The surface this binder covers is a patch of helix, strand and loop, mixing aromatic, aliphatic and basic side chains, on a CMP/dCMP-type deaminase domain-containing protein from the Patescibacteria group.

Target sequence, possibly one domain of the protein: MKKDFKKRPSWDKYFMNIAELISYRATCLDRKFGAVIIDNNSKRILSTGYNGSPNKLPHCNDKGCKEINDHCVRTIHAEQNAIIQLAKYGGSNNIDKEKNIFIYLFGRRPCLLCVKILINYGVKKIIFKNSNPPRYGHRKEDEFADEMLKQSHIELIEYNE

Starting design, an 89-residue minibinder: GEYELIEEFELKIEAGDEYEAAAKAIVFLHNELGVVYFEVLDKKKKGGKNYRKFKMLLESDSVIVVDAVFDFPDEDTDEVDVTLKVYRK

Structure prediction before any mutation:
């Protein structure tokens, strides 16, 4: 028997690698983000997403970034796209036994808006890997996002190799 | 080696390039076969088709090799024909 793998990777490493692969399709010139949503009980991947312009609209790769008030307004965030995919294809009416939903984010922690969306969807744990520089001016929003996650009993965990 | 073909999948997926197609193929294989680790052994582009060879570890500790072919028949559509041939020793 060939021993081509020294050791089975952790689930966090495995799913984060998939989120990184997804991020390569991101259409933002500056930053690439990927998301993978799983059912942690079965380890099935429920959806994926990357940051990109809405369907049939110009991408940053084609038309450059569009910023208003120092904020990119052209693209939808990776986690938002992953949730939208779930809403379109996931049959969202039978969720009580699926409370063990994890999301893996490659790129950066979720912003305040995304945290609110993830709370309402019912994720239990958010695992992220930083691969982009921190954004300035986000500290107050991140602090409030942390407060909301704590109050909702949702773990936010930075994945470090 | 005596790799035997144990399963073949033919899929139509929506993907804008070979990287998205490969990612979606990996997600499909993960959900269908219980993949817990993968690596890309080879990638090639010939005759308008993209090829990938994956080595994968399953939950059962079985090792498989997957030959993936991604056929982009028309730049005007994002529909990709995908063939996945799964081999095991």
């Amino acid at each position: 028997m060939k021993k081509d793998f020294k050791k089975r990777p952790s689930w966090d490493k495995y799913f984060m690698n998939i989120a990184e692969l997804i991020s390569y399709r991101a259409t933002c010139l500056d930053r690439k983000f990927g998301a993978v949503i799983i059912d942690n009980n079965s380890k099935r991947i429920l959806s994926t997403g990357y940051n990109g312009s809405p369907n049939k609209l110009p991408h940053c790769n084609d038309k450059g970034c569009k910023e208003i008030n120092d904020h990119c307004v052209r693209t939808i965030h990776a986690e938002q796209n992953a949730i939208i995919q779930l809403a379109k294809y996931g049959g969202s009416n039978n969720i009580d036994k699926e409370k063990n939903i994890f999301i893996y984010l490659f790129g950066r922690r979720p912003c305040l808006l995304c945290v609110k969306i993830l709370i309402n969807y019912g994720v239990k744990k958010i695992i992220f890997k930083n691969s982009n520089p921190p954004r300035y001016g986000h500290r107050k929003e991140d602090e409030f996002a942390d407060e909301m996650l704590k109050q909702s009993h949702i773990e936010l965990i930075e994945y470090n190799e | 080696g005596e790799y035997e073909l144990i399963e073949e999948f033919e899929l139509k997926i929506e993907a804008g390039d070979e990287y998205e197609a490969a990612a979606k193929a990996i997600v499909f294989l993960h959900n269908e076969l219980g993949v817990v680790y993968f690596e890309v052994l080879d990638k090639k582009k010939k005759g308008g088709k993209n090829y990938r060879k994956f080595k994968m570890l399953l939950e059962s500790d079985s090792v498989i090799v997957v030959d993936a072919v991604f056929d982009f028949p028309d730049e005007d559509t994002d529909e990709v024909d995908v063939t996945l041939k799964v081999y095991r020793k």

All structures and changes in binding come from computer modelling, not measurement. Each trial mutates the incumbent, the best design so far. Mutated residues always belong to the binder, and the residues they touch belong to the target.

Q: The binder's Val36, in strand 2, touches the target's Arg8 and Trp11, while Leu57, in strand 3, touches Phe5 and Arg8. What happens with leucine in place of Val36 and methionine in place of Leu57?

A: The variant is expected to be a much weaker binder, and it has no reliably modelled position on the target. Longer side chains may crowd Arg8, though neither mutation can be singled out.

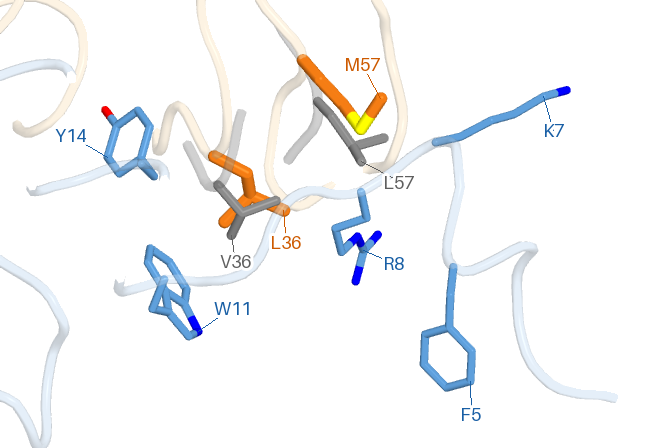
Leucine in place of Val36 and methionine in place of Leu57 near the target's Phe5, Arg8 and Trp11, with old side chains gray, new ones orange and target residues blue. Dashes in these pictures mark polar contacts in a single prediction; a bond that most other predictions lack is treated as absent in the text.

Q: Phe38, in strand 2, rests against the target's Tyr14 and Ile18. How does tyrosine in its place fare?

A: It is expected to make a stronger binder, which becomes the incumbent. The ring keeps Tyr14 but leaves Ile18. The binder's Glu20 reaches the target's Tyr50, and its Leu58 loses a backbone hydrogen bond to the target's Arg8. These contacts do not explain the gain.

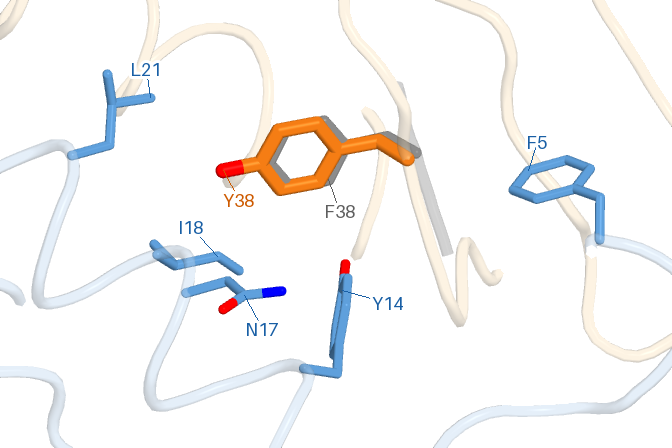
Tyrosine in place of Phe38, with the target's Tyr14 and Ile18.

Q: What about isoleucine in place of Met56, a strand 3 residue that only grazes the target's Phe5?

A: A much weaker binder is expected. Isoleucine also just grazes Phe5, but the binder's Tyr38 loses the target's Tyr14. The branched side chain may disturb the binder's own packing.

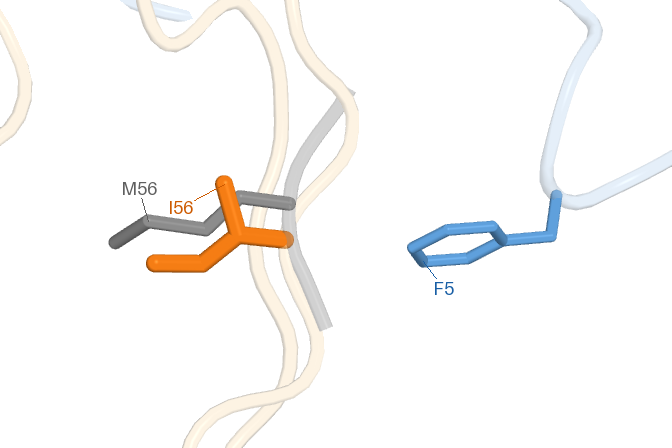
Isoleucine in place of Met56, with the target's Phe5.

Q: Val36 meets the target's Arg8 and Trp11, and Lys55, in strand 3, meets Phe5. What follows from alanine in place of Val36 and glutamate in place of Lys55?

A: This design is expected to be a stronger binder, and both mutations carry forward. Each position keeps its partners. The binder's Tyr37 gains the target's Lys13 and Tyr14, and Leu58 regains its bond to Arg8, although the Glu20 contact with Tyr50 and a backbone hydrogen bond from the binder's Val35 to Tyr14 disappear. Less bulk, or negative charge near the target's lysine-rich N-terminus, could be responsible.

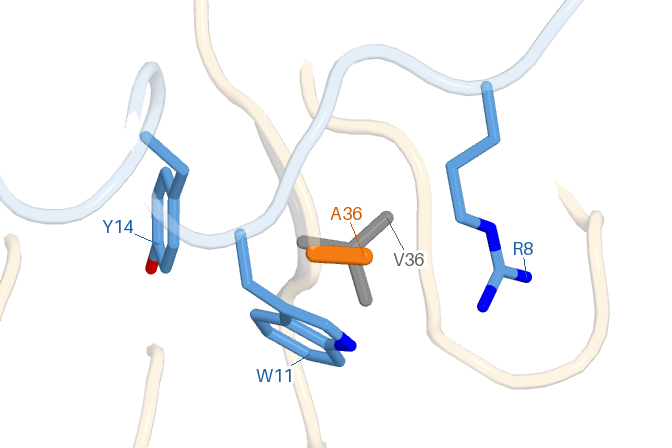
Alanine in place of Val36, with the target's Arg8, Trp11 and Tyr14.

Q: Glu20, in helix 1, lies against the target's Arg25 and forms a salt bridge with it. What does glutamine do there?

A: The result is expected to be a much weaker binder. Glutamine still touches Arg25, but a hydrogen bond replaces the salt bridge. The binder's Asp17 also loses contact with Arg25, and Tyr37 with the target's Phe5 and Lys13. Since the shape hardly changes, charge probably matters.

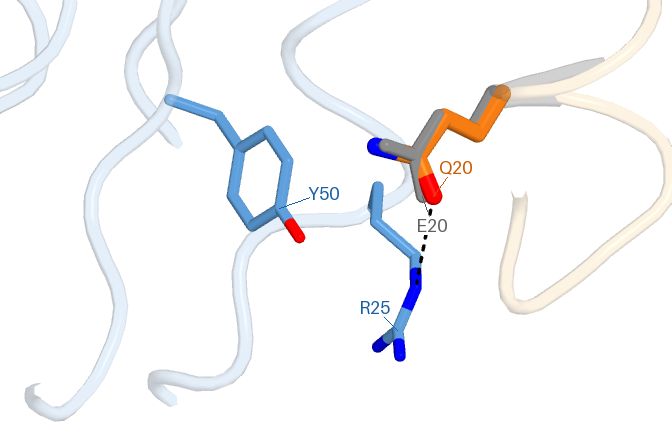
Glutamine in place of Glu20, with the target's Arg25 and Tyr50.

Q: His30, in helix 1, nestles among the target's Tyr14, Phe15 and Ile45, hydrogen bonding to Tyr14 and the Lys43 backbone. How does aspartate in its place compare?

A: Expect a much weaker binder, with no dependable model of the complex. Aspartate probably cannot fill the ring's space, and would bring charge into largely nonpolar surroundings.

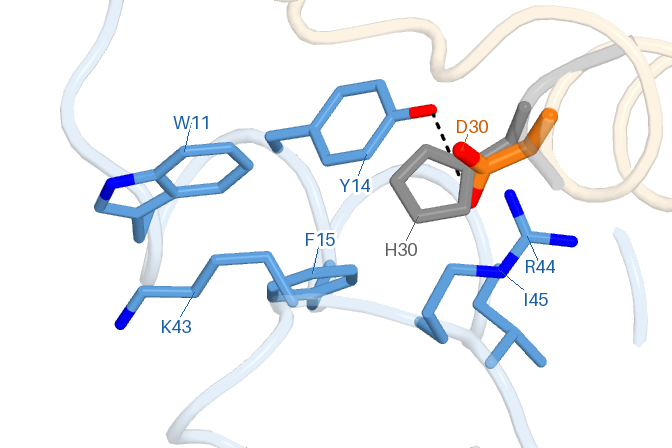
Aspartate in place of His30, with the target's Tyr14, Phe15, Lys43 and Ile45.

Q: Leu58, in strand 3, hydrogen bonds through its backbone to the target's Arg8. What comes of aspartate in its place?

A: This is expected to be a much weaker binder. That bond survives and Val35 regains its bond to the target's Tyr14, but loses its packing there. The binder's Tyr19 and Ile26 leave the target's Leu21 and Ile18, respectively. Leucine may help hold the binder's fold in shape.

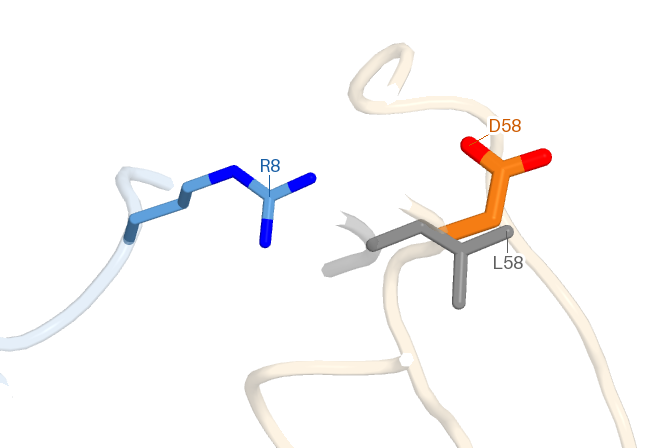
Aspartate in place of Leu58, with the target's Arg8.

Q: His30 sits among the target's Tyr14, Phe15 and Ile45, while the loop residue Glu59 touches Trp11 and bonds through its backbone to Arg8. What about tryptophan in place of His30 and phenylalanine in place of Glu59?

A: Together they are expected to give a much weaker binder, whose placement is uncertain. Tryptophan may be too large to reproduce histidine's fit, but phenylalanine could share the blame.

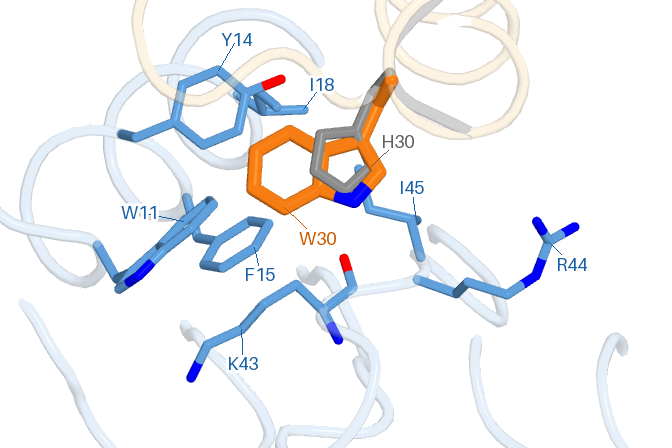
Tryptophan in place of His30, overlaid on the earlier design's pose near the target's Tyr14, Phe15 and Ile45.

Q: Glu20 pairs with the target's Arg25, and Glu39, in strand 2, brushes Lys2, Lys3 and Phe5. What happens with glutamine in place of Glu20 and methionine in place of Glu39?

A: The variant is expected to be a much weaker binder. Methionine settles against Phe5, while glutamine hydrogen bonds to Arg25 without a salt bridge. Glutamine alone was already costly, and the added nonpolar contact does not appear to compensate.

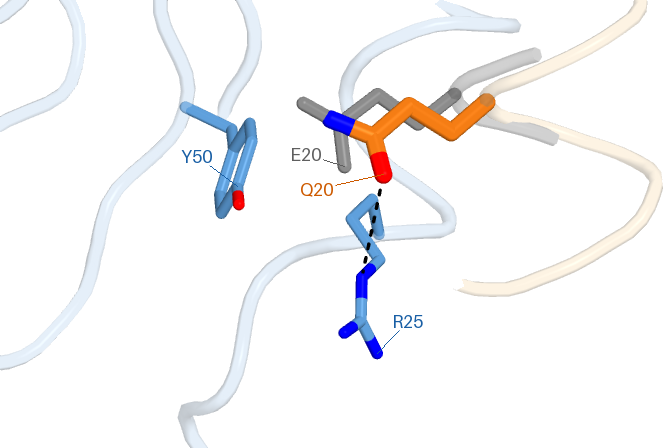
Glutamine in place of Glu20, with the target's Arg25 and Tyr50.

Q: Asn31, in helix 1, touches the target's Arg44, bonds to it through its own backbone, and hydrogen bonds to the Ile45 backbone. How does phenylalanine fare in its place?

A: A much weaker binder is expected, and its position cannot be modelled with confidence. A bulky ring with no polar groups probably cannot replace an amide against the target's strand.

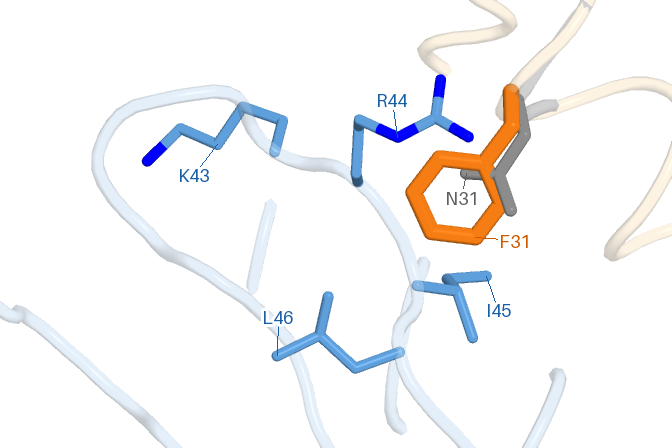
Phenylalanine in place of Asn31, overlaid on the earlier design's pose near the target's Arg44 and Ile45.

Q: Ala36 contacts the target's Arg8 and Trp11, and Asp61, in strand 4, forms a salt bridge with Arg8. What follows from leucine in place of Ala36 and asparagine in place of Asp61?

A: The pair is expected to make a much weaker binder, with no trustworthy docking arrangement. Added bulk and lost charge both bear on Arg8, and either could be the cause.

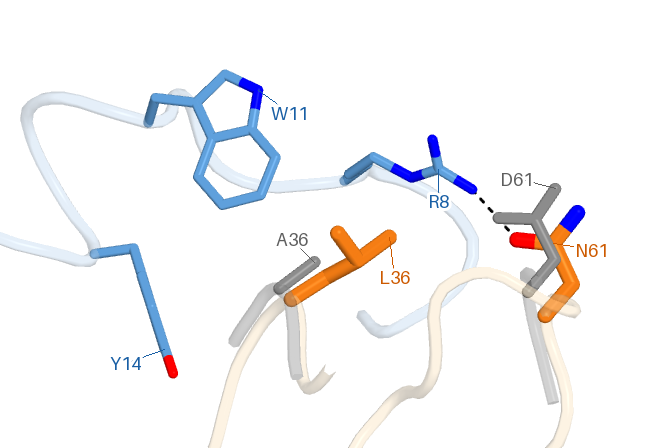
Leucine in place of Ala36 and asparagine in place of Asp61, with the target's Arg8 and Trp11.

Q: Tyr19, in helix 1, leans on the target's Leu21 and Tyr24, and Ala36 on Arg8 and Trp11. What about aspartate in place of Tyr19 and valine in place of Ala36?

A: This design is expected to be a much weaker binder. Valine keeps both partners, but aspartate only skims Tyr24, and amid other shifts the binder's Ile26 leaves the target's Ile18. Losing the aromatic ring is a plausible cause, though it is not tested alone.

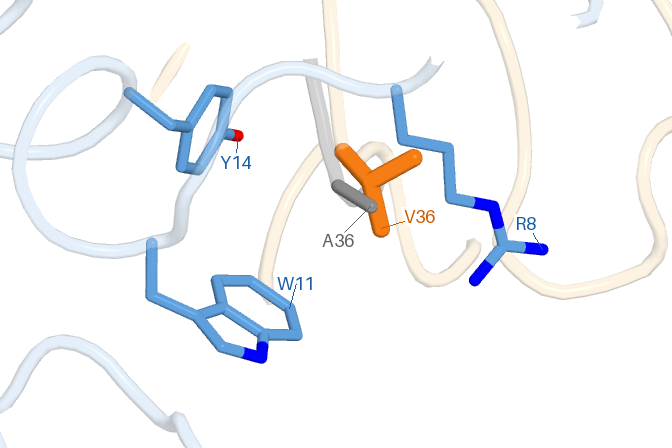
Valine in place of Ala36, with the target's Arg8, Trp11 and Tyr14.

Q: In helix 1, Glu20 pairs with the target's Arg25 and Val27 touches Ile45. What comes of asparagine in place of Glu20 and alanine in place of Val27?

A: Expect a much weaker binder. Asparagine touches Arg25 and Tyr50 without a salt bridge, alanine still reaches Ile45, and the binder's Ala36 loses the target's Trp11. This fits a need for charge at position 20, although the smaller alanine may contribute.

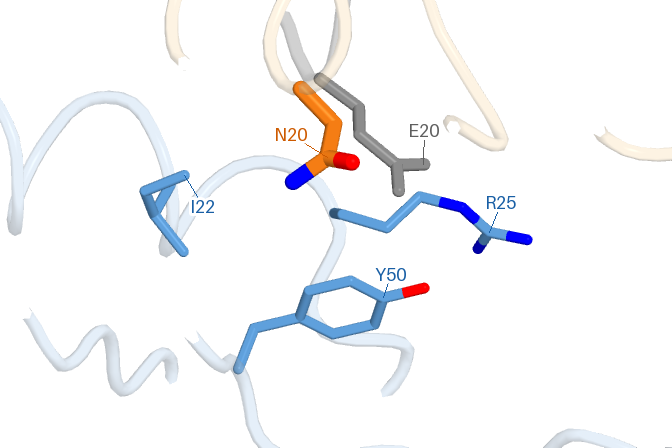
Asparagine in place of Glu20, with the target's Arg25 and Tyr50.

Q: Tyr37, in strand 2, contacts the target's Phe5, Pro9, Lys13 and Tyr14, and Glu55 contacts Phe5. What happens with lysine in place of Tyr37 and leucine in place of Glu55?

A: The result is expected to be a stronger binder and becomes the incumbent. Lysine gives up Lys13 and Tyr14, keeps Phe5 and Pro9, and hydrogen bonds to the backbone of Phe5 and Lys7. Leucine lies against Phe5, and the binder's Leu57 and Val63 gain the target's Lys6, while Tyr19 and Ile26 lose Leu21 and Ile18. A flexible amine suits exposed backbone and leucine suits an aromatic ring, so either may help.

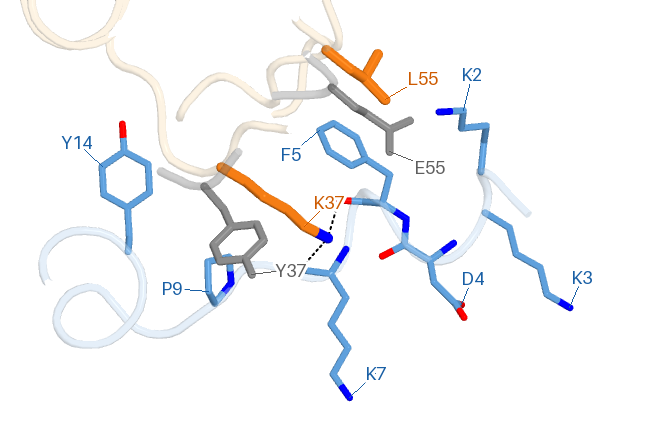
Lysine in place of Tyr37 and leucine in place of Glu55, with the target's Phe5, Lys7 and Pro9.

Q: Ala36 still touches the target's Arg8 and Trp11. How does leucine in its place fare alone?

A: It is expected to give a much weaker binder. Leucine keeps both partners, but the binder's Leu58 loses its bond to Arg8 and Glu59 leaves Trp11. Leucine is probably too bulky, which may also explain the earlier pairs containing it.

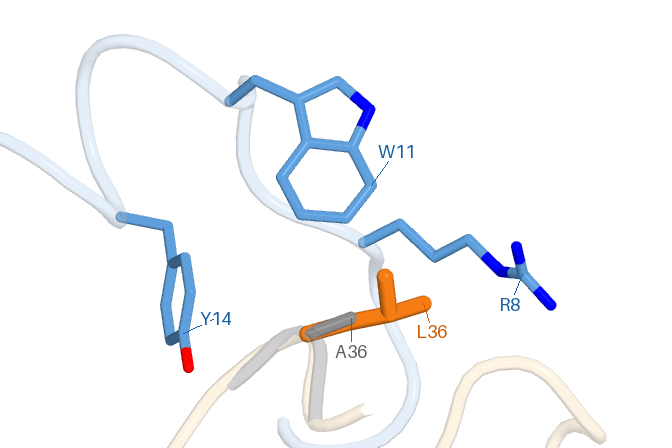
Leucine in place of Ala36, with the target's Arg8, Trp11 and Tyr14.

Q: The loop residue Val35 touches the target's Tyr14 and bonds to it through its backbone, while Ala36 meets Arg8 and Trp11. What about isoleucine in place of Val35 and valine in place of Ala36?

A: The variant is expected to be about as strong a binder as the incumbent, which stays. Both positions keep their contacts, and the binder's Ile26 regains the target's Ile18. Leu58 and Glu59 lose the same contacts as with leucine at 36, so those losses alone cannot explain leucine's cost.

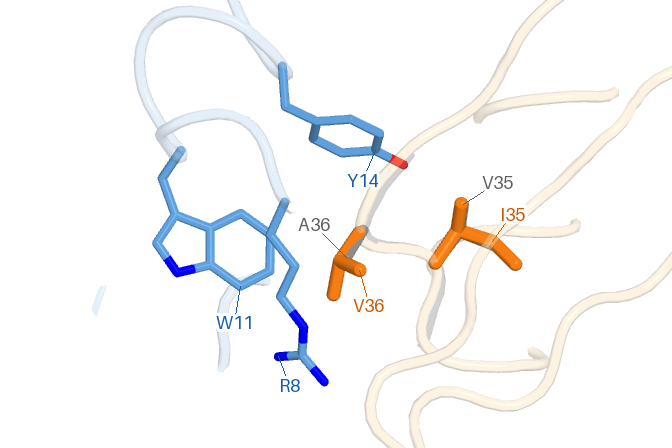
Isoleucine in place of Val35 and valine in place of Ala36, with the target's Arg8, Trp11 and Tyr14.

The best design overall carries Ala36, Lys37, Tyr38 and Leu55. It is expected to be a much stronger binder than the starting design, and its interface is confidently modelled.

Final design: GEYELIEEFELKIEAGDEYEAAAKAIVFLHNELGVAKYEVLDKKKKGGKNYRKFLMLLESDSVIVVDAVFDFPDEDTDEVDVTLKVYRK

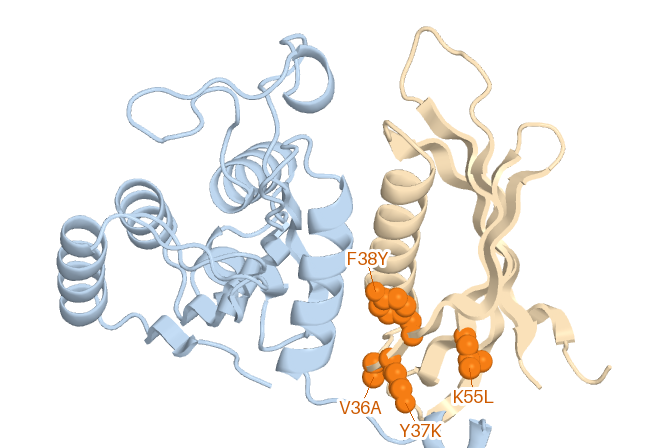
The final complex, with the target pale blue, the binder pale orange and side chains that differ from the start as orange spheres.

Along the binder's helix, the predictions favor glutamate at 20 against the target's Arg25, histidine at 30 among Tyr14, Phe15 and Ile45, and asparagine at 31 beside Arg44 and Ile45. In the binder's sheet, they favor alanine or perhaps valine at 36 against Arg8 and Trp11, tyrosine at 38 against Tyr14, and lysine at 37 together with leucine at 55 around Phe5. The binder's Asp61 retains its salt bridge to Arg8, though it is never mutated alone.

The predictions argue against neutral amides at 20, aspartate at 30, phenylalanine at 31 and leucine at 36. They also favor keeping the binder's Met56 and Leu58, whose side chains seem to matter despite little direct contact with the target.